# Fitting a helical minibinder to a β-sheet surface

The face of a β-sheet poses an awkward chemical problem. Nonpolar side chains lie beside charged ones and exposed backbone groups, so a binder must cover the first without stranding the others away from water. The target here was a Por secretion system C-terminal sorting domain-containing protein from Chitinophagaceae, and the binder was a 66-residue helical miniprotein.

Target sequence: MHPGNIQLTLLNDGLDLLEVAVSKPGDLILKVLDVQGRIAKTIIEKVELGAQQLYLNMTDLNTGNYVLNAFIGGTFIQAIRFIKP

Starting binder sequence: MSNPDLDYKAIFDKNGKVKKDYDKKNRKGYKRYAKSFGVTDEKEIDRQFDALIENLRKEYLALLKQ

Here is the predicted structure of the unmutated complex.
């Protein structure tokens, strides 16, 4: 059974949109890694079963390439590559 | 307690070693998504997953020192 899906949309206005659909409620943990593999940011959001929209504050990240790694509890859901402008 | 982080005990054993079942399942998932972005170098994909696990281990070990 698939634990969930995420989709990231970068917005130019300070916050970024994360659309989340999960198969069970819990804590969504996002580990944003830089190109050296170091954790540049951790974001923790409570999510309910089903679909929801979250607005992420990643304004403290420098320009560059990142990978957002998403977990529910300890279970990896998905990774998303993005470029922070 | 308002800001729980990852369930590290689902990832690592009491010695800080990644659990075999966790590594197998989650590495497979990671490779699937990397290939969807056009990354086909399996060694690079494995290196990226290893780096993720190592940084999570560092966070876990730091929490144990508290």
């Amino acid at each position: 059974m698939h634990p969930g899906n995420i989709q990231l949309t970068l917005l130019n206005d300070g916050l970024d949109l994360l659309e989340v659909a999960v198969s069970k409620p819990g804590d969504l943990i996002l580990k944003v890694l830089d190109v050296q593999g170091r954790i540049a940011k951790t974001i923790i959001e409570k999510v309910e079963l089903g679909a929801q929209q979250l607005y992420l504050n990643m304004t403290d990240l420098n320009t560059g390439n990142y990978v957002l790694n998403a977990f529910i509890g300890g279970t990896f859901i998905q990774a998303i590559r993005f470029i922070k402008p | 307690m308002s800001n729980p982080d990852l369930d590290y005990k689902a990832i690592f054993d009491k010695n800080g070693k990644v659990k075999k079942d966790y590594d197998k399942k989650n590495r497979k998932g990671y490779k699937r998504y990397a290939k969807s972005f056009g990354v086909t170098d399996e060694k690079e994909i494995d290196r990226q997953f290893d780096a993720l696990i190592e940084n999570l281990r560092k966070e876990y070990l730091a929490l144990l020192k508290q």

All structures and effects on binding were computed with a model rather than measured.

In the starting complex, binder helix 1 lay against target I29, K31, I44 and F71. Helix 2 followed the target from G74 to R81, and helix 3 reached target L33 and I39 as well as K31 and F71. Each candidate was made from the best design so far, called the parent sequence.

## The strand around Q78 and the surroundings of K31 on the target

The first candidate carried Y33L, replacing a helix 2 tyrosine that rested against target Q78. Predicted affinity following the mutation turned out much lower. No reliable bound arrangement emerged, but leucine may have been a poor substitute for a flat ring lying along the glutamine.

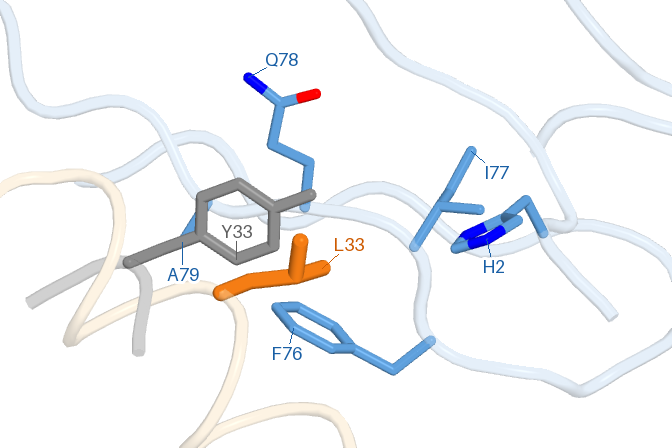
Binder Y33L near target F76, I77, Q78 and A79, with the old side chain in gray, the new one in orange and target residues in blue. The close-ups each come from a single predicted structure, whose polar contacts are dashed; a bond that most other predictions lack is treated as absent in the text.

In helix 1, D5 formed a salt bridge with target K31 and touched I44. Grafting D5Y onto the parent sequence greatly loosened its predicted grip. The binder could not be placed with confidence, leaving it unclear whether the lost charge pair or the added bulk mattered more.

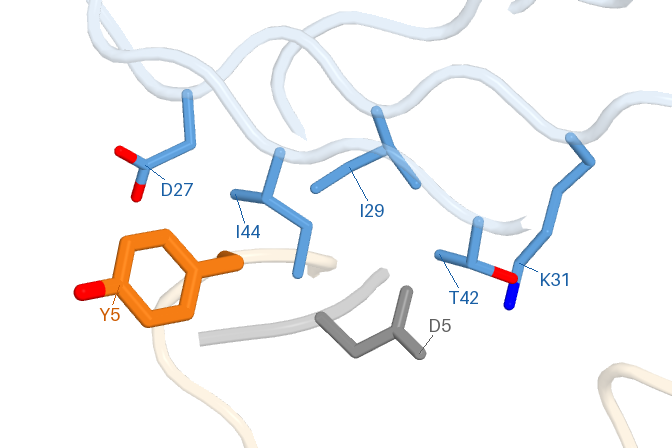
Binder D5Y near target D27, I29, K31 and I44.

Target K31 also paired with E59 of binder helix 3, which leaned on target I39. After E59H, the binder was predicted to hold on more loosely than the parent sequence. Its placement was uncertain, although a mostly neutral histidine would be unlikely to reproduce a carboxylate's attraction to lysine.

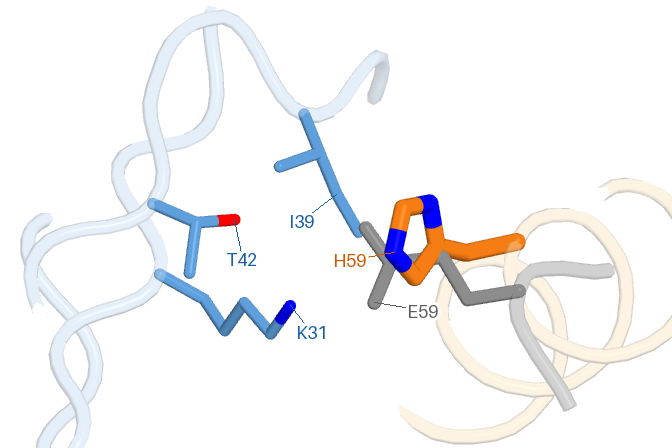
Binder E59H beside target K31, I39 and T42.

One turn away, L56A shortened a binder leucine that contacted target K31 and F71. The mutation sharply weakened computed affinity, and no dependable complex resulted. Alanine probably left empty space where leucine had covered the aromatic ring and the hydrocarbon stem of the lysine.

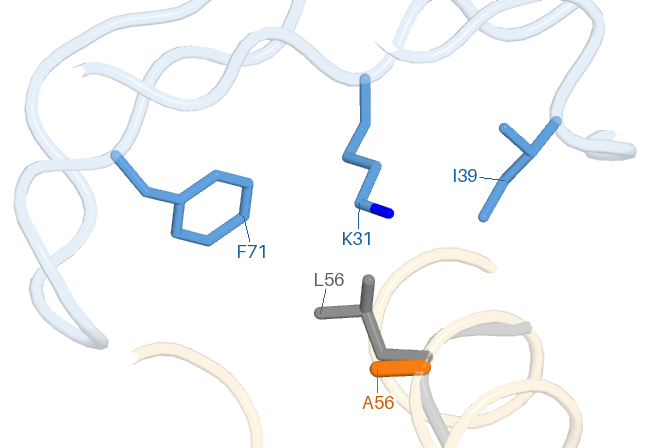
Binder L56A, overlaid on the parent's pose, with target K31, I39 and F71.

## Along the target from F76 to R81

F37Y added a hydroxyl to a helix 2 ring that lay against target A79, I80 and R81. Modelled affinity following this mutation came out lower. The new contacts could not be established, but the site may have offered little room, or no hydrogen-bond partner, for the oxygen.

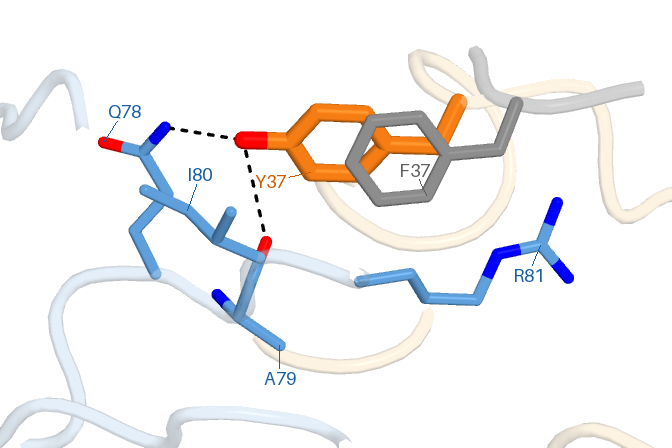
Binder F37Y beside target Q78, A79, I80 and R81.

Binder N26, also in helix 2, touched target F76 and hydrogen-bonded to its backbone. Introducing N26S improved the predicted grip, and this candidate became the parent sequence. Serine only grazed F76, while binder D7 gained a backbone-to-backbone hydrogen bond with target G73 and binder L52 lost contact with target F71. The smaller side chain may have let the helices settle differently, repaying the loss of a local hydrogen bond.

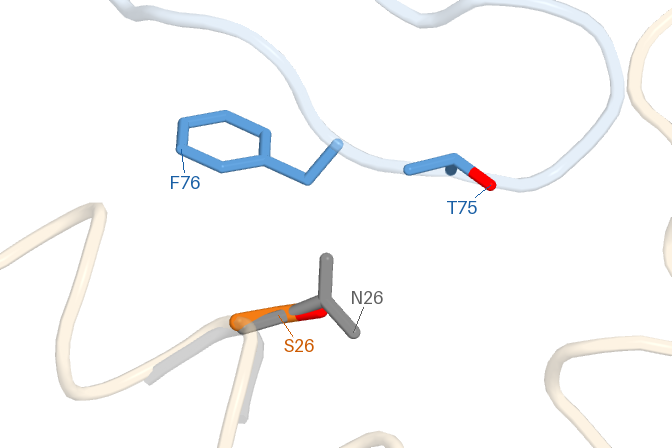
Binder N26S next to target T75 and F76.

Q48 in helix 3 had originally hydrogen-bonded to target R81, but now scarcely reached it. After Q48Y, the binder was expected to hold on about as tightly as the parent sequence, and the mutation was not kept. Tyrosine also merely brushed R81, suggesting a peripheral position. A new hydrogen bond between binder Y30 and target N69 brought no evident benefit.

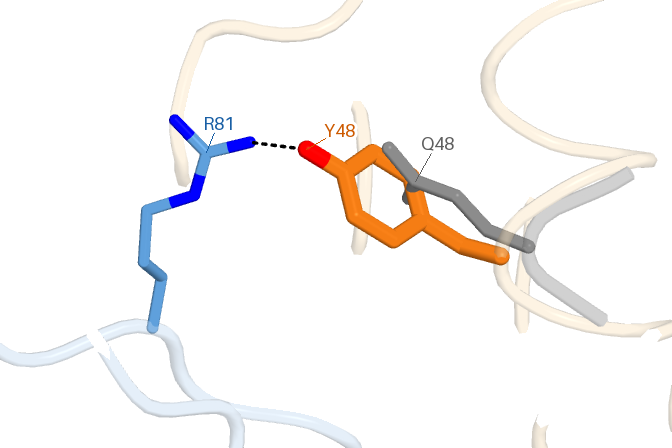
Binder Q48Y with target R81.

## The target's nonpolar patches around F71 and A79

L6E put a carboxylate in place of a helix 1 leucine nestled against target I29, K31 and F71. The mutation severely weakened predicted affinity and left no trustworthy bound structure. Despite the nearby lysine, stripping water from a charge beside two nonpolar side chains was probably too costly.

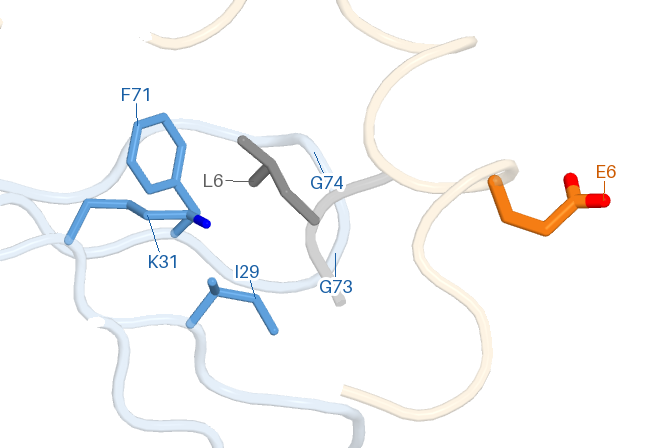
Binder L6E, overlaid on the parent's pose, with target I29, K31 and F71.

F37H exchanged the binder ring covering target A79, I80 and R81 for an imidazole. Computed affinity following the exchange was far lower. The binder's position was unresolved, but the result suggested that a smaller, more polar ring could not replace phenylalanine's nonpolar surface.

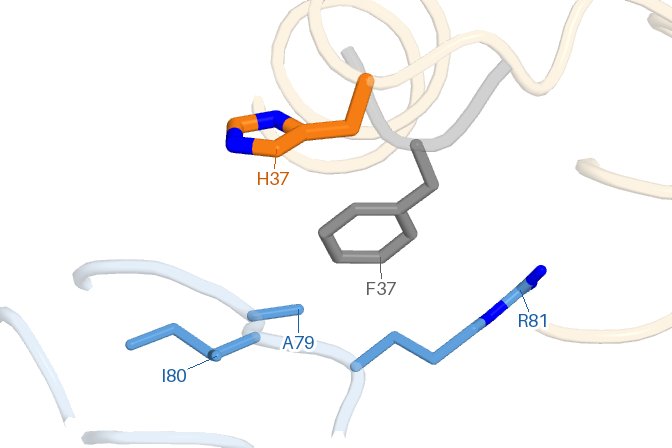
Binder F37H, overlaid on the parent's pose, with target A79, I80 and R81.

The next candidate combined Y30F and E59Q. Binder Y30 had rested on target F76 and A79, while E59 had paired with target K31 and touched I39. Grafting both mutations onto the parent sequence greatly loosened its modelled grip, with no convincing arrangement of the chains. Removal of the hydroxyl, the charge or both could have been responsible.

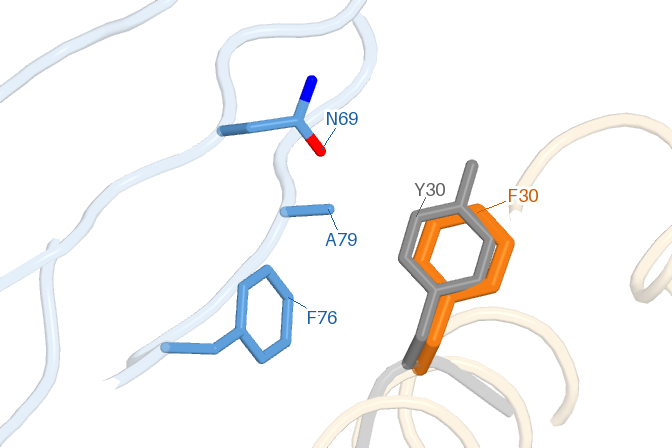
Binder Y30F, overlaid on the parent's pose, with target N69, F76 and A79.

Y33L was then made in the parent sequence containing S26, where the binder's tyrosine still lay against target Q78. After this mutation, the binder was predicted to hold on far more loosely, and again could not be placed reliably. Leucine's poor fit therefore seemed independent of the change at position 26.

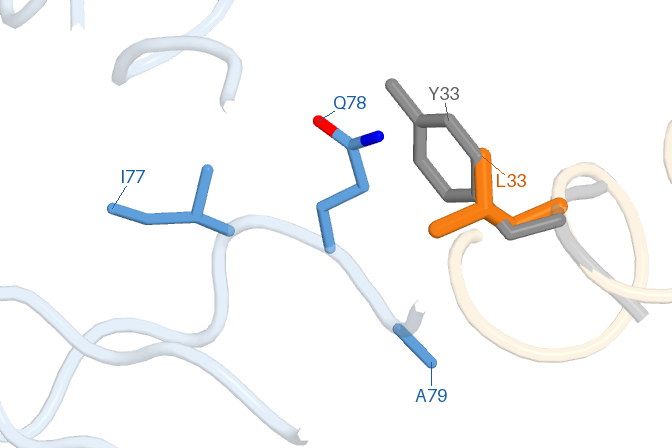
Binder Y33L, overlaid on the parent's pose, with target I77, Q78 and A79.

L6M and F37H together altered the binder leucine on target I29, K31 and F71 and the phenylalanine on target A79, I80 and R81. The pair weakened predicted affinity. M6 retained I29 and F71, but H37 made no lasting contact. Instead, binder Y33 reached target A79 and I80, and binder V39 reached R81. Hydrogen bonds from binder D7 to target G73 and binder Y8 to target K31 disappeared. The setback was milder than with F37H alone, suggesting some compensation by methionine.

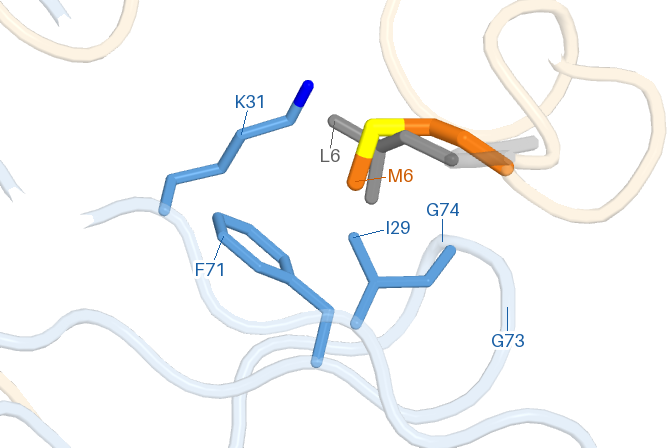
Binder L6M among target I29, K31, F71, G73 and G74.

F37L offered the same target patch of A79, I80 and R81 a nonpolar side chain without a ring. Predicted affinity following the mutation turned out lower. L37 failed to stay in touch with the target, and binder D7 lost its contacts with target G73. Binder Y33 spread onto A79 and I80, and binder Q48 hydrogen-bonded to R81, but these adjustments apparently did not make up for leucine's shorter reach.

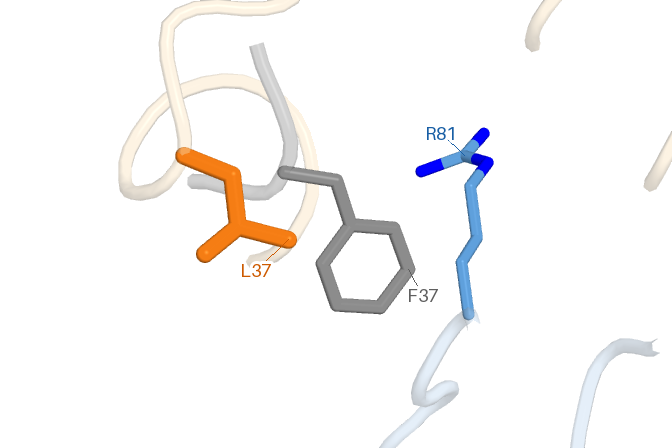
Binder F37L near target R81, with the parent overlaid on the candidate's pose.

Y33F removed only the hydroxyl from the binder ring beside target Q78. Placing it in the parent sequence left the computed grip essentially unchanged, and tyrosine was retained. F33 still lay against Q78. Together with the leucine results, this implied that the ring mattered here and the hydroxyl was dispensable.

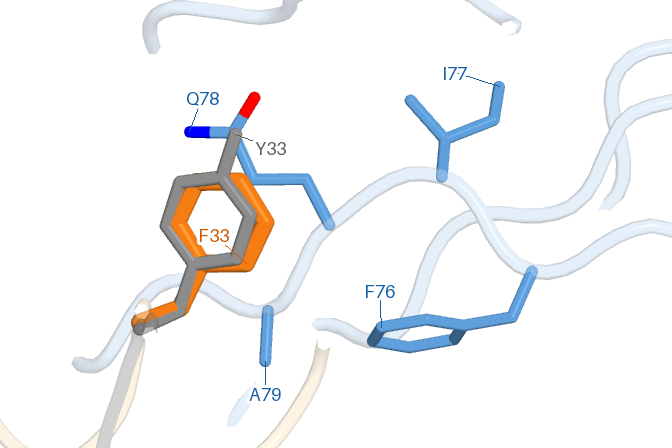
Binder Y33F beside target F76, I77, Q78 and A79.

## Binder helix 1 and the target's G73–G74 loop

D7N was paired with Y30S. Binder D7 had touched target G73 and shared a backbone hydrogen bond with it, while binder Y30 had covered target F76 and A79. After both mutations, the binder was predicted to hold on much more loosely, and its placement was uncertain. Because asparagine could in principle preserve a backbone bond, loss of the ring was the likelier cause, although neither mutation was tested alone.

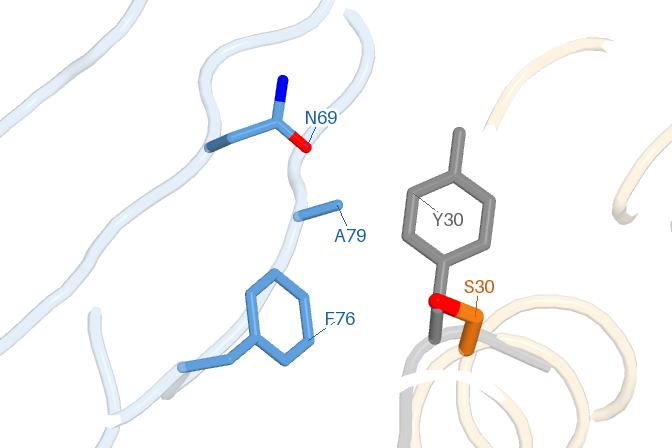
Binder Y30S, overlaid on the parent's pose, with target N69, F76 and A79.

D5R and L6F changed neighbors in helix 1: the aspartate that paired with target K31 and touched I44, and the leucine on target I29, K31 and F71. The combination greatly improved predicted affinity, and both mutations entered the parent sequence.

R5 kept the I44 contact and formed a salt bridge with target D27, while F6 kept leucine's partners and extended to target G73 and G74. In helix 2, Y22 gained a hydrogen bond to the backbone of target F76, Y33 reached target A79, and F37 reached target V67. The hydrogen bonds from binder D7 and Y8 to target G73 and K31 were lost. A different charge pair and broader packing plausibly outweighed those losses, but the credit could not be divided between the mutations.

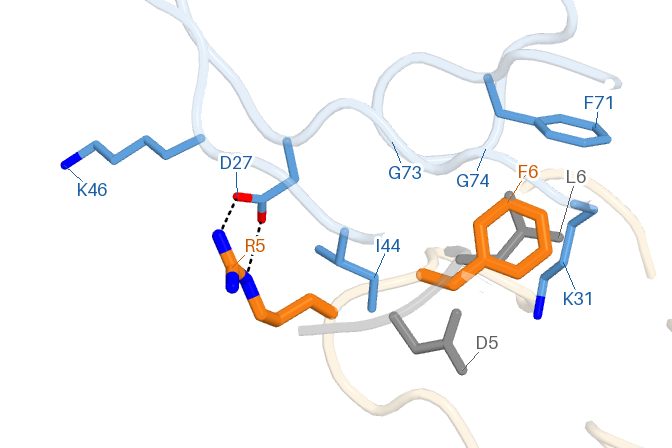
Binder D5R and L6F with target D27, K31, I44, F71, G73 and G74.

Binder D7 now simply rested against target G73. Modelled affinity following D7F turned out higher, and the mutation was carried forward. F7 settled onto target I29, K31, F71 and G74, while binder F6 gave up I29. Binder R5 lost both target D27 and I44, and binder M1 took up the I44 contact. Helix 1 appeared to have shifted to seat the new ring on the nonpolar patch, a fit seemingly worth more than the salt bridge.

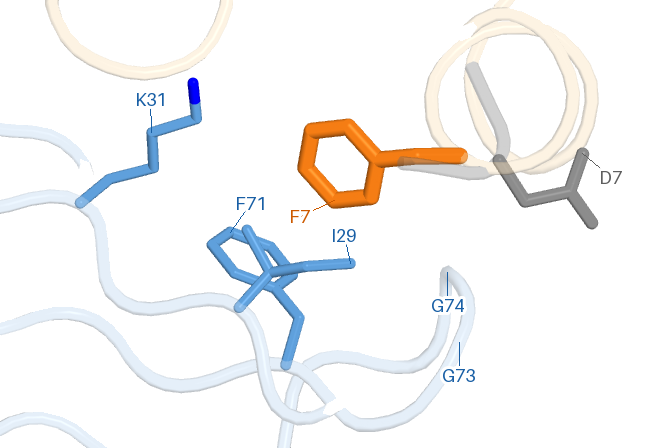
Binder D7F among target I29, K31, F71, G73 and G74.

F7Y and Y30F added a hydroxyl to the binder ring on target I29, K31, F71 and G74 and removed one from the ring on target F76 and A79. Grafting them onto the parent sequence greatly loosened its predicted grip, leaving no reliable complex. Burying a hydroxyl at position 7 could have been costly, but Y30F had also appeared in an earlier unfavorable pair, so either mutation might have been responsible.

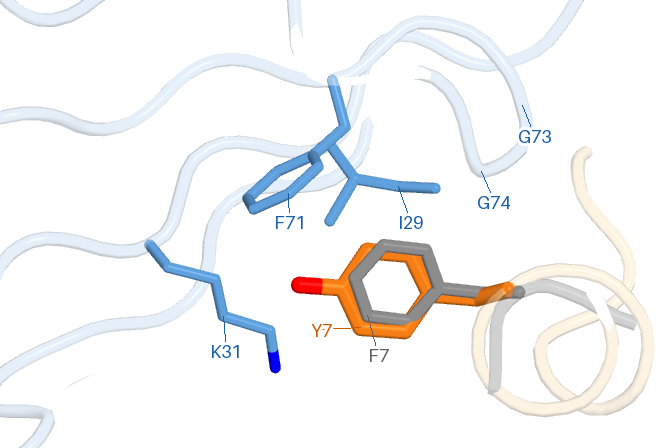
Binder F7Y, overlaid on the parent's pose, with target I29, K31, F71 and G74.

F7I substituted a branched aliphatic side chain for that same ring on target I29, K31, F71 and G74. After the mutation, the binder was expected to hold on far more loosely than the parent sequence, and no clear binding geometry emerged. Isoleucine's branching near the backbone may have suited the helix or the patch poorly. The missing ring alone seemed an incomplete explanation, since aspartate had been tolerated here.

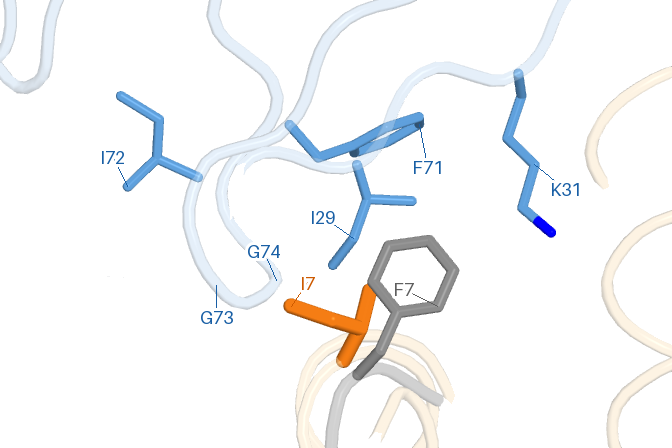
Binder F7I, overlaid on the parent's pose, with target I29, K31, F71 and G74.

## The interface as a whole

The best design carried D5R, L6F, D7F and N26S. It was predicted to bind far better than the starting sequence, and its interface was modelled with confidence.

Final binder sequence: MSNPRFFYKAIFDKNGKVKKDYDKKSRKGYKRYAKSFGVTDEKEIDRQFDALIENLRKEYLALLKQ

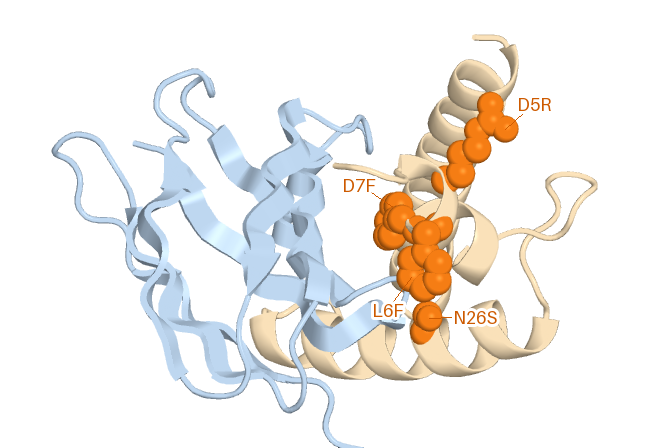
The final complex, with the target in pale blue, the binder in pale orange and the side chains changed by D5R, L6F, D7F and N26S as orange spheres.

The predictions favored aromatic rings over two target patches. In helix 1, phenylalanine at position 7 covered target I29, K31, F71 and G74, with binder F6 beside it on target G73. Arginine at position 5 was favored only as part of a pair, and its salt bridge did not persist. In helix 2, phenylalanine at position 37 covered target V67, A79, I80 and R81, and position 33 accepted either tyrosine or phenylalanine against target Q78. Serine was preferred to asparagine at position 26. Binder Y30, on target F76 and A79, seemed best retained, although it was never changed alone.

In helix 3, the predictions favored leucine at position 56 and glutamate at 59, both against target K31, while position 48 tolerated tyrosine. Binder Y22 and N55 hydrogen-bonded to the target backbone and L52 added nonpolar packing, but none of these was varied.

The binder substitutions to avoid, by the same predictions, were tyrosine at 5, glutamate at 6, isoleucine at 7, leucine at 33, alanine at 56, histidine at 59, and tyrosine, histidine or leucine at 37. Nonpolar character alone appeared insufficient on this surface, where the shape and reach of each side chain also counted.